# Side-chain changes in a nanobody against a putative quinol monooxygenase

The target is a putative quinol monooxygenase from Actinomycetes.

Target sequence: MILITKFHARSNEAAAELRRRLLTTAASVPAETGNLGYEVCELEGRPEILYVVESWQTAVDAAGHVRRMEESGAIAGVLPLLAEPLSTTTLDTIPGERSS

Starting nanobody, numbered sequentially along the chain: QVQLVESGGGLVQAGGSLRLSCAASGSISYSLARGWYRQAPGKERELVAAILSSGTPNYADSVKGRFTISRDNAKNTVYLQMNSLKPEDTAVYYCNFQKLAFRGGVPLFEGYWGKGTPVTVSS

None of these binders was made or assayed, so all structures and binding effects are predictions.

## Trial 1: P107→L

The binder's P107, in CDR3, sat against target residues L3, A62, A63 and V66. Leucine there gave a poorer predicted binder. It kept A63 and V66 and reached R67, but left L3 and A62, while the binder's F102 lost A63 and R67. Proline's compact, rigid ring probably fits this spot and holds the loop in shape.

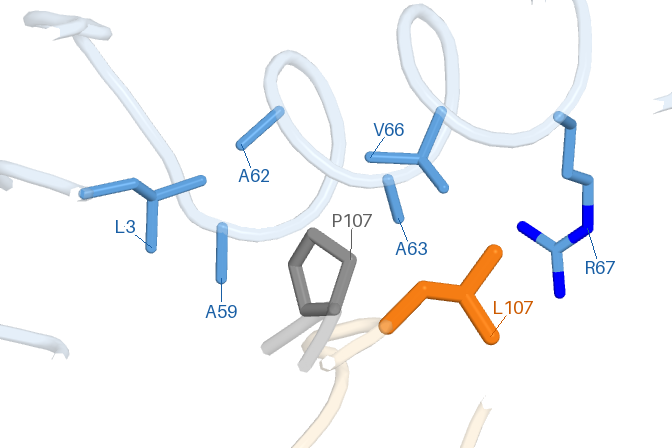
P107→L near target L3, A62, A63, V66 and R67, with the old side chain gray, the new one orange and target residues blue. These views use one predicted model apiece and draw its polar contacts as dashes; the text follows the consensus of the predictions, so the two can differ.

## Trial 2: Q98→Y

Q98 in CDR3 touched the target's P85 and L86 and hydrogen-bonded to the L86 backbone. With tyrosine, predicted binding was greatly reduced. The ring met L79 and P85 but lost L86 entirely, and binder residues 107–109 shed contacts too. Added bulk apparently could not replace a well-placed hydrogen bond.

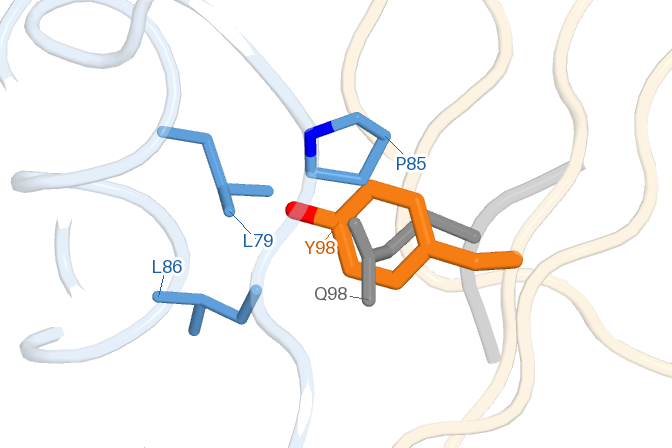
Q98→Y with target L79, P85 and L86.

## Trial 3: N58→F

N58 in CDR2 rested on the target's P80. Phenylalanine was computed to be favorable and became part of the baseline. It covered L79 as well as P80, so the gain likely came from laying a broad nonpolar face over both hydrophobic side chains.

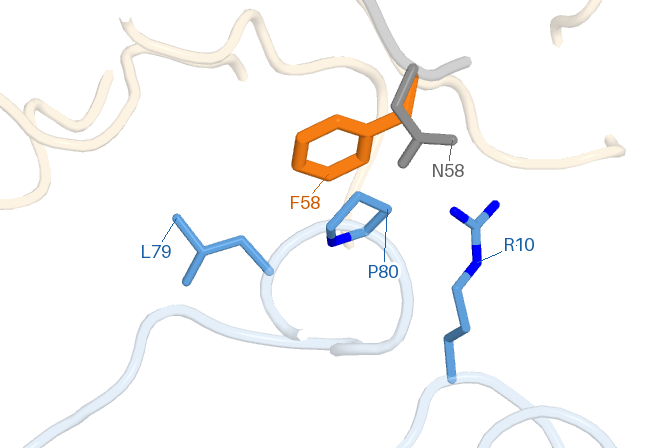
N58→F beside target R10, L79 and P80.

## Trial 4: L108→I

L108 in CDR3 leaned on T88, in a target strand. Predicted affinity rose with isoleucine, and the change was kept. I108 touched both T88 and T90. Isoleucine branches close to the backbone and favors extended conformations, which may suit a segment lying along a strand.

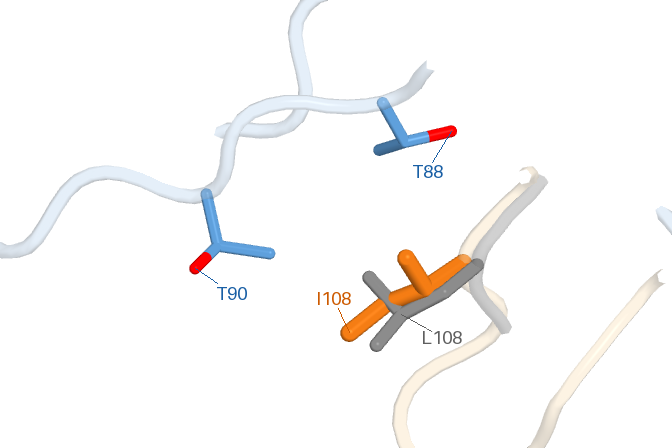
L108→I with target T88 and T90.

## Trial 5: Y59→I/L100→F

The backbone of Y59 in CDR2 hydrogen-bonded to the target's R10, while L100 in CDR3 touched the target's V66. The pair was far inferior to the baseline by the score. I59 had no persistent contact, and F100 still reached only V66. The binder's F58, P107 and I108 lost target L79, L3 and T90 respectively, although its V106 picked up T90. The interface may have shifted, but neither change can be singled out.

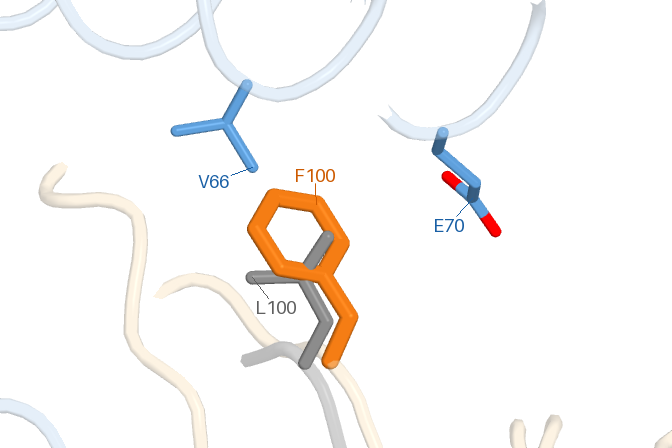
L100→F near target V66 and E70.

## Trial 6: G105→F

G105 in CDR3 only grazed the target's A59 and A63. Predicted binding fell with phenylalanine. The ring settled on target A59 and V60, but the binder's I108 came away from T88 and T90, and its Q98 stopped packing against L86. Despite some gains elsewhere, the loop seems to have paid for the new side chain by loosening its existing hold.

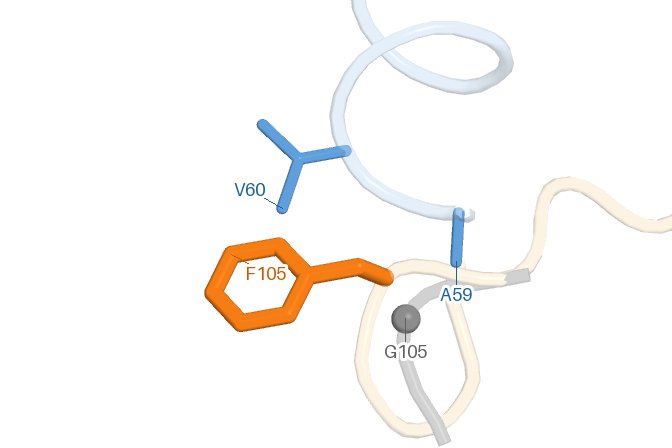
G105→F with target A59 and V60.

## Trial 7: L52→F/P107→E

L52 in CDR2 contacted the target's L79, and P107 occupied the target patch of L3, A62, A63 and V66. Together these changes gave a much poorer predicted binder. The complex could not be modelled reliably, so its contacts are unknown. A charge on that nonpolar patch is a plausible cause, though the larger residue at 52 may have contributed.

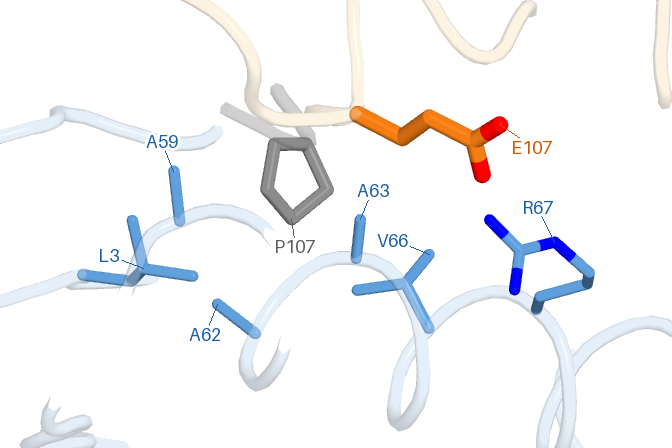
P107→E near target L3, A62, A63, V66 and R67.

## Trial 8: L100→M

The binder's L100 lay against V66 on a target helix. Methionine made predicted affinity fall sharply. It still touched V66, and the contacts do not explain the drop. A more flexible chain may simply cost more to hold in place.

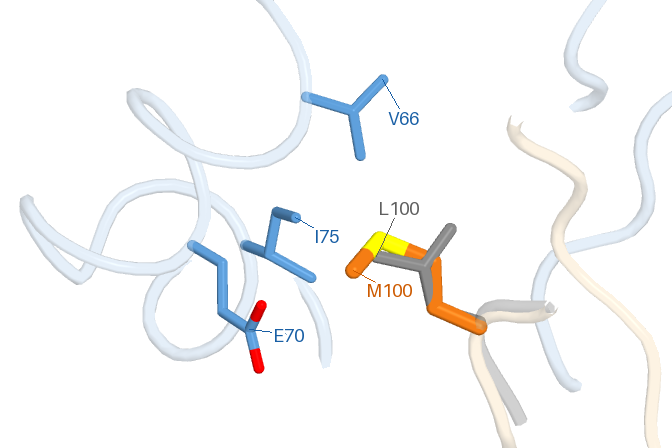
L100→M with target V66, E70 and I75.

## Trial 9: Q98→F

This change replaced the binder glutamine that touched target P85 and L86 and bonded to the L86 backbone. It was computed to be strongly unfavorable. Phenylalanine packed against L79, P85 and L86 but could not form the hydrogen bond, and the binder's N96, P107 and I108 each gave up a contact. As with tyrosine, losing the polar anchor probably outweighed the extra surface.

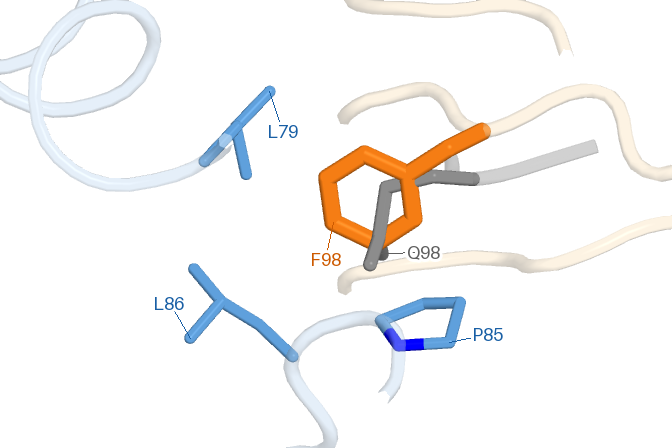
Q98→F beside target L79, P85 and L86.

## Trial 10: F58→V

The binder's F58 spanned target L79 and P80. Predicted binding was much reduced with valine. It reached only P80, and the neighboring Y59 lost its backbone bond to the target's R10. Hydrophobicity alone appears insufficient here without the reach to cover L79.

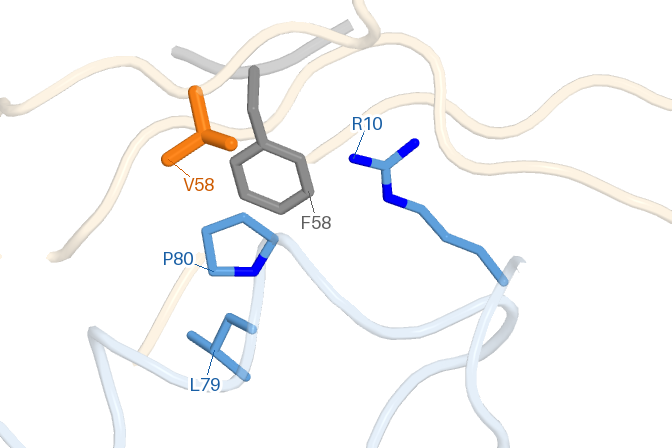
F58→V with target R10, L79 and P80.

## Trial 11: F109→W

F109 in CDR3 contacted target T5, I75, L86 and S87, and its backbone hydrogen-bonded to T88, including to that residue's backbone. The tryptophan variant was far inferior by the score. It touched I75, L86 and T88, but the bonds to T88 disappeared, as did the binder's Q98 bond to L86. The larger ring likely pushed the loop out of alignment with the target strand.

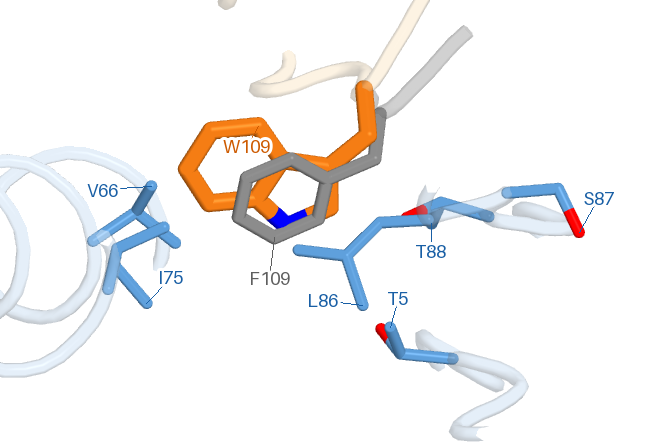
F109→W among target T5, I75, L86, S87 and T88.

## Trial 12: Y30→R/F58→A

Y30 in CDR1 touched and hydrogen-bonded to the target's E70, while F58 covered target L79 and P80. Predicted affinity dropped steeply. R30 formed a salt bridge with E70, but A58 retained only P80, and the binder's Q98 no longer packed against L86. Given the valine result, shrinking position 58 could account for the loss. The arginine's own effect is unknown.

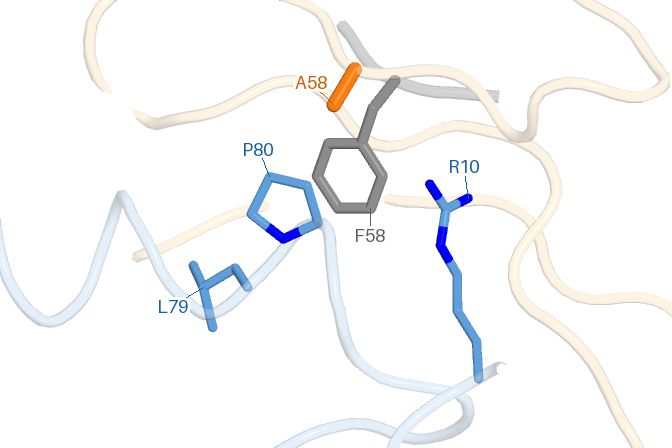
F58→A near target R10, L79 and P80.

## Trial 13: F58→D/F109→I

Both binder phenylalanines were replaced, one from the target's L79/P80 patch and the other from its site at T5, I75, L86 and S87. The result was a far poorer predicted binder. D58 gained a salt bridge to target R10 and kept P80, but lost L79. I109 held only L86, without the bonds to T88, and I108 left the target strand. The new charge pair apparently could not offset these losses.

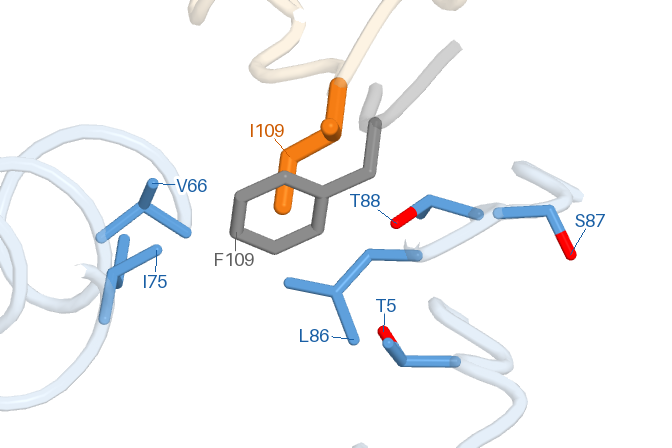
F109→I with target T5, I75, L86, S87 and T88.

## Trial 14: G105→M

The binder's G105 made only glancing contact with target A59 and A63. Methionine was computed to be unfavorable. Like phenylalanine, it reached A59 and V60 while the binder's I108 lost T90. The shared pattern suggests that glycine's small size or backbone freedom helps the rest of the loop sit properly.

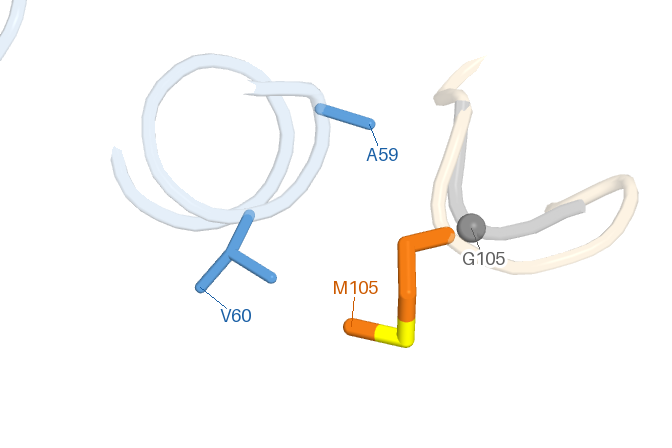
G105→M beside target A59 and V60.

## Trial 15: Q98→I

Isoleucine took the place of the binder glutamine that lay on target P85 and L86 and bonded to the L86 backbone. Predicted binding was severely reduced, and no dependable binding arrangement emerged. Isoleucine cannot make that side-chain hydrogen bond, which fits the explanation offered for the aromatic replacements.

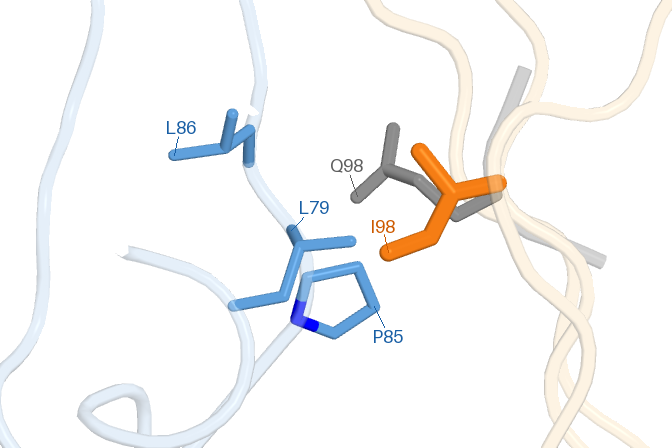
Q98→I near target L79, P85 and L86.

## Trial 16: R34→M/N96→V

R34 in CDR1 had no lasting contact with the target, and N96 in CDR3 touched the target's P85. The pair gave a better predicted binder and became the baseline. M34 also lacked a stable contact, while V96 stayed on P85. In the binder's framework, Y37 traded P85 for A83 and a hydrogen bond to the L82 backbone, and L47 met P80. The Y59 bond to target R10 was lost. Valine may suit proline's nonpolar ring better, but this trial alone could not divide the credit.

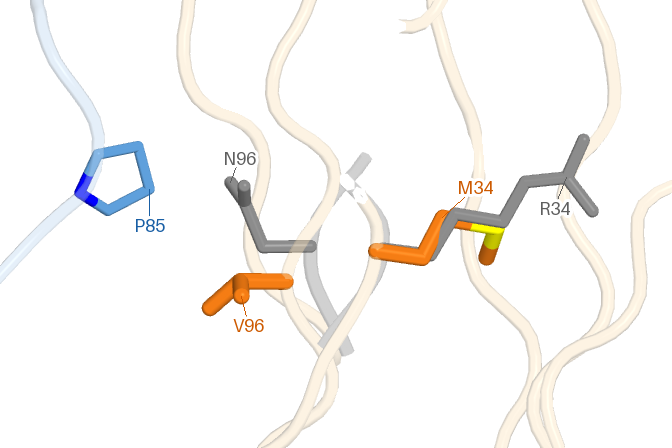
R34→M/N96→V with target P85.

## Trial 17: F102→E

F102 in CDR3 lay across A63 and R67 on a target helix. Glutamate caused a large fall in predicted affinity. It formed no lasting contact, even with the positively charged R67. The binder's P107 also lost L3 and A62, and its I108 lost T90. The ring probably both covers the helix and braces the loop.

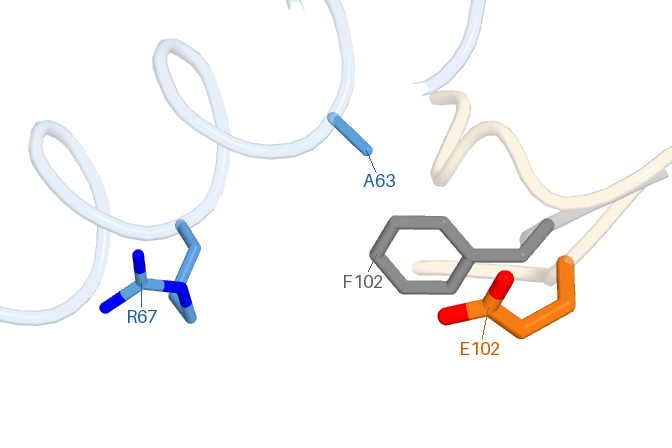
F102→E beside target A63 and R67.

## Trial 18: F58→V/F109→T

The binder's F58 covered target L79 and P80, while its F109 touched I75, L86 and S87 and bonded to T88. The combination was computed to be highly unfavorable. V58 kept only P80. T109 retained L86 and the backbone pairing with T88, but lost I75 and S87, and I108 slipped off the strand. New contacts, including a salt bridge from binder R45 to target E84, did not compensate. Valine at 58 had been costly alone, so threonine's share is uncertain.

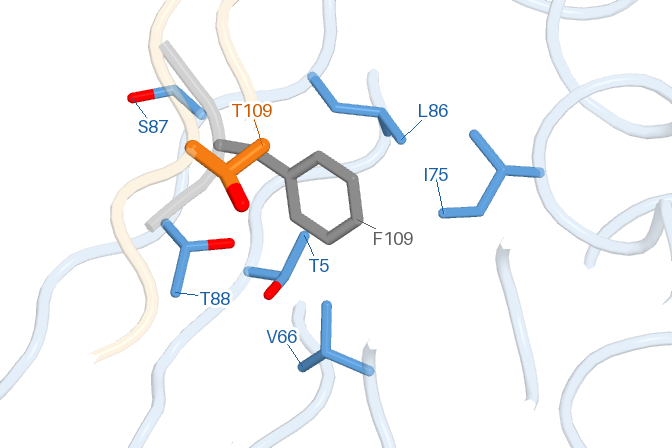
F109→T among target T5, I75, L86, S87 and T88.

## Trial 19: V96→N

The binder's V96, resting on target P85, was returned to asparagine with M34 left in place. Predicted binding was greatly reduced. Asparagine still touched P85, so the difference may lie in burying a polar amide against a nonpolar ring. This showed that valine mattered in the M34 background, but gave no evidence that M34 itself helped.

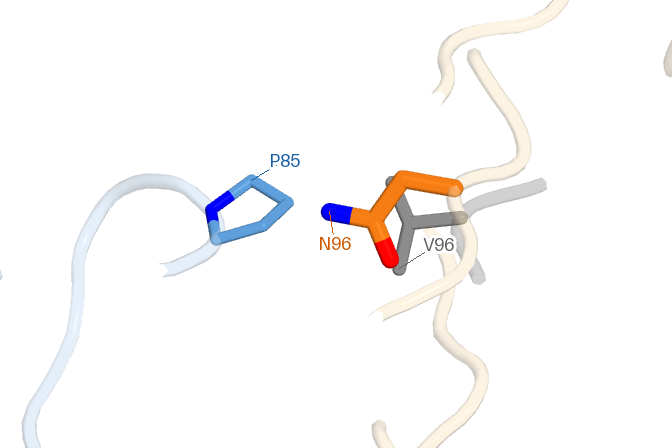
V96→N with target P85.

## The best design and what the target wants

The best design came from trial 16 and carried R34→M/N58→F/N96→V/L108→I. It was a far better predicted binder than the starting nanobody, with a confidently modelled interface.

Final sequence: QVQLVESGGGLVQAGGSLRLSCAASGSISYSLAMGWYRQAPGKERELVAAILSSGTPFYADSVKGRFTISRDNAKNTVYLQMNSLKPEDTAVYYCVFQKLAFRGGVPIFEGYWGKGTPVTVSS

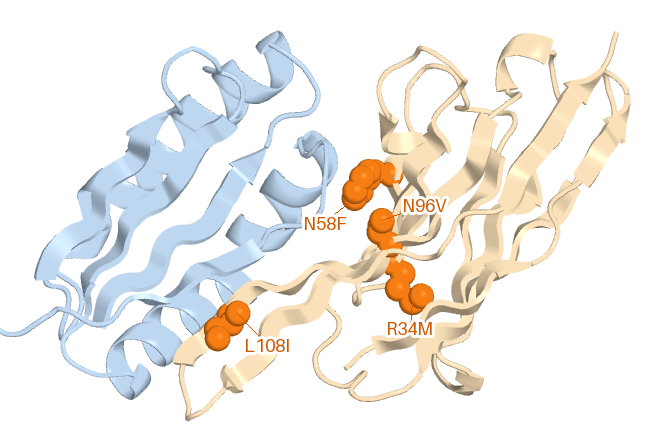
The final complex, with the target pale blue, the binder pale orange and the side chains that differ from the start as orange spheres.

The predictions favor a mostly nonpolar interface held in register by hydrogen bonds to the target's backbone. Along the target's P85–T90 stretch, they favor binder valine at 96 on P85, glutamine at 98 bonding to L86, and isoleucine at 108 across T88 and T90. Phenylalanine at 109 fits against I75 and L86 while its backbone pairs with T88.

On the target's helices, they favor binder phenylalanine at 58 over L79 and P80, leucine at 100 on V66, phenylalanine at 102 on A63 and R67, and proline at 107 between the helix and L3. Glycine at 105 is preferred to the larger residues tried.

They weigh against replacing the binder's Q98 with a hydrophobic or aromatic residue, shrinking F58, enlarging F109, or exchanging interface rings for charges. New contacts and salt bridges were a poor trade in these models when the established packing or backbone bonds gave way.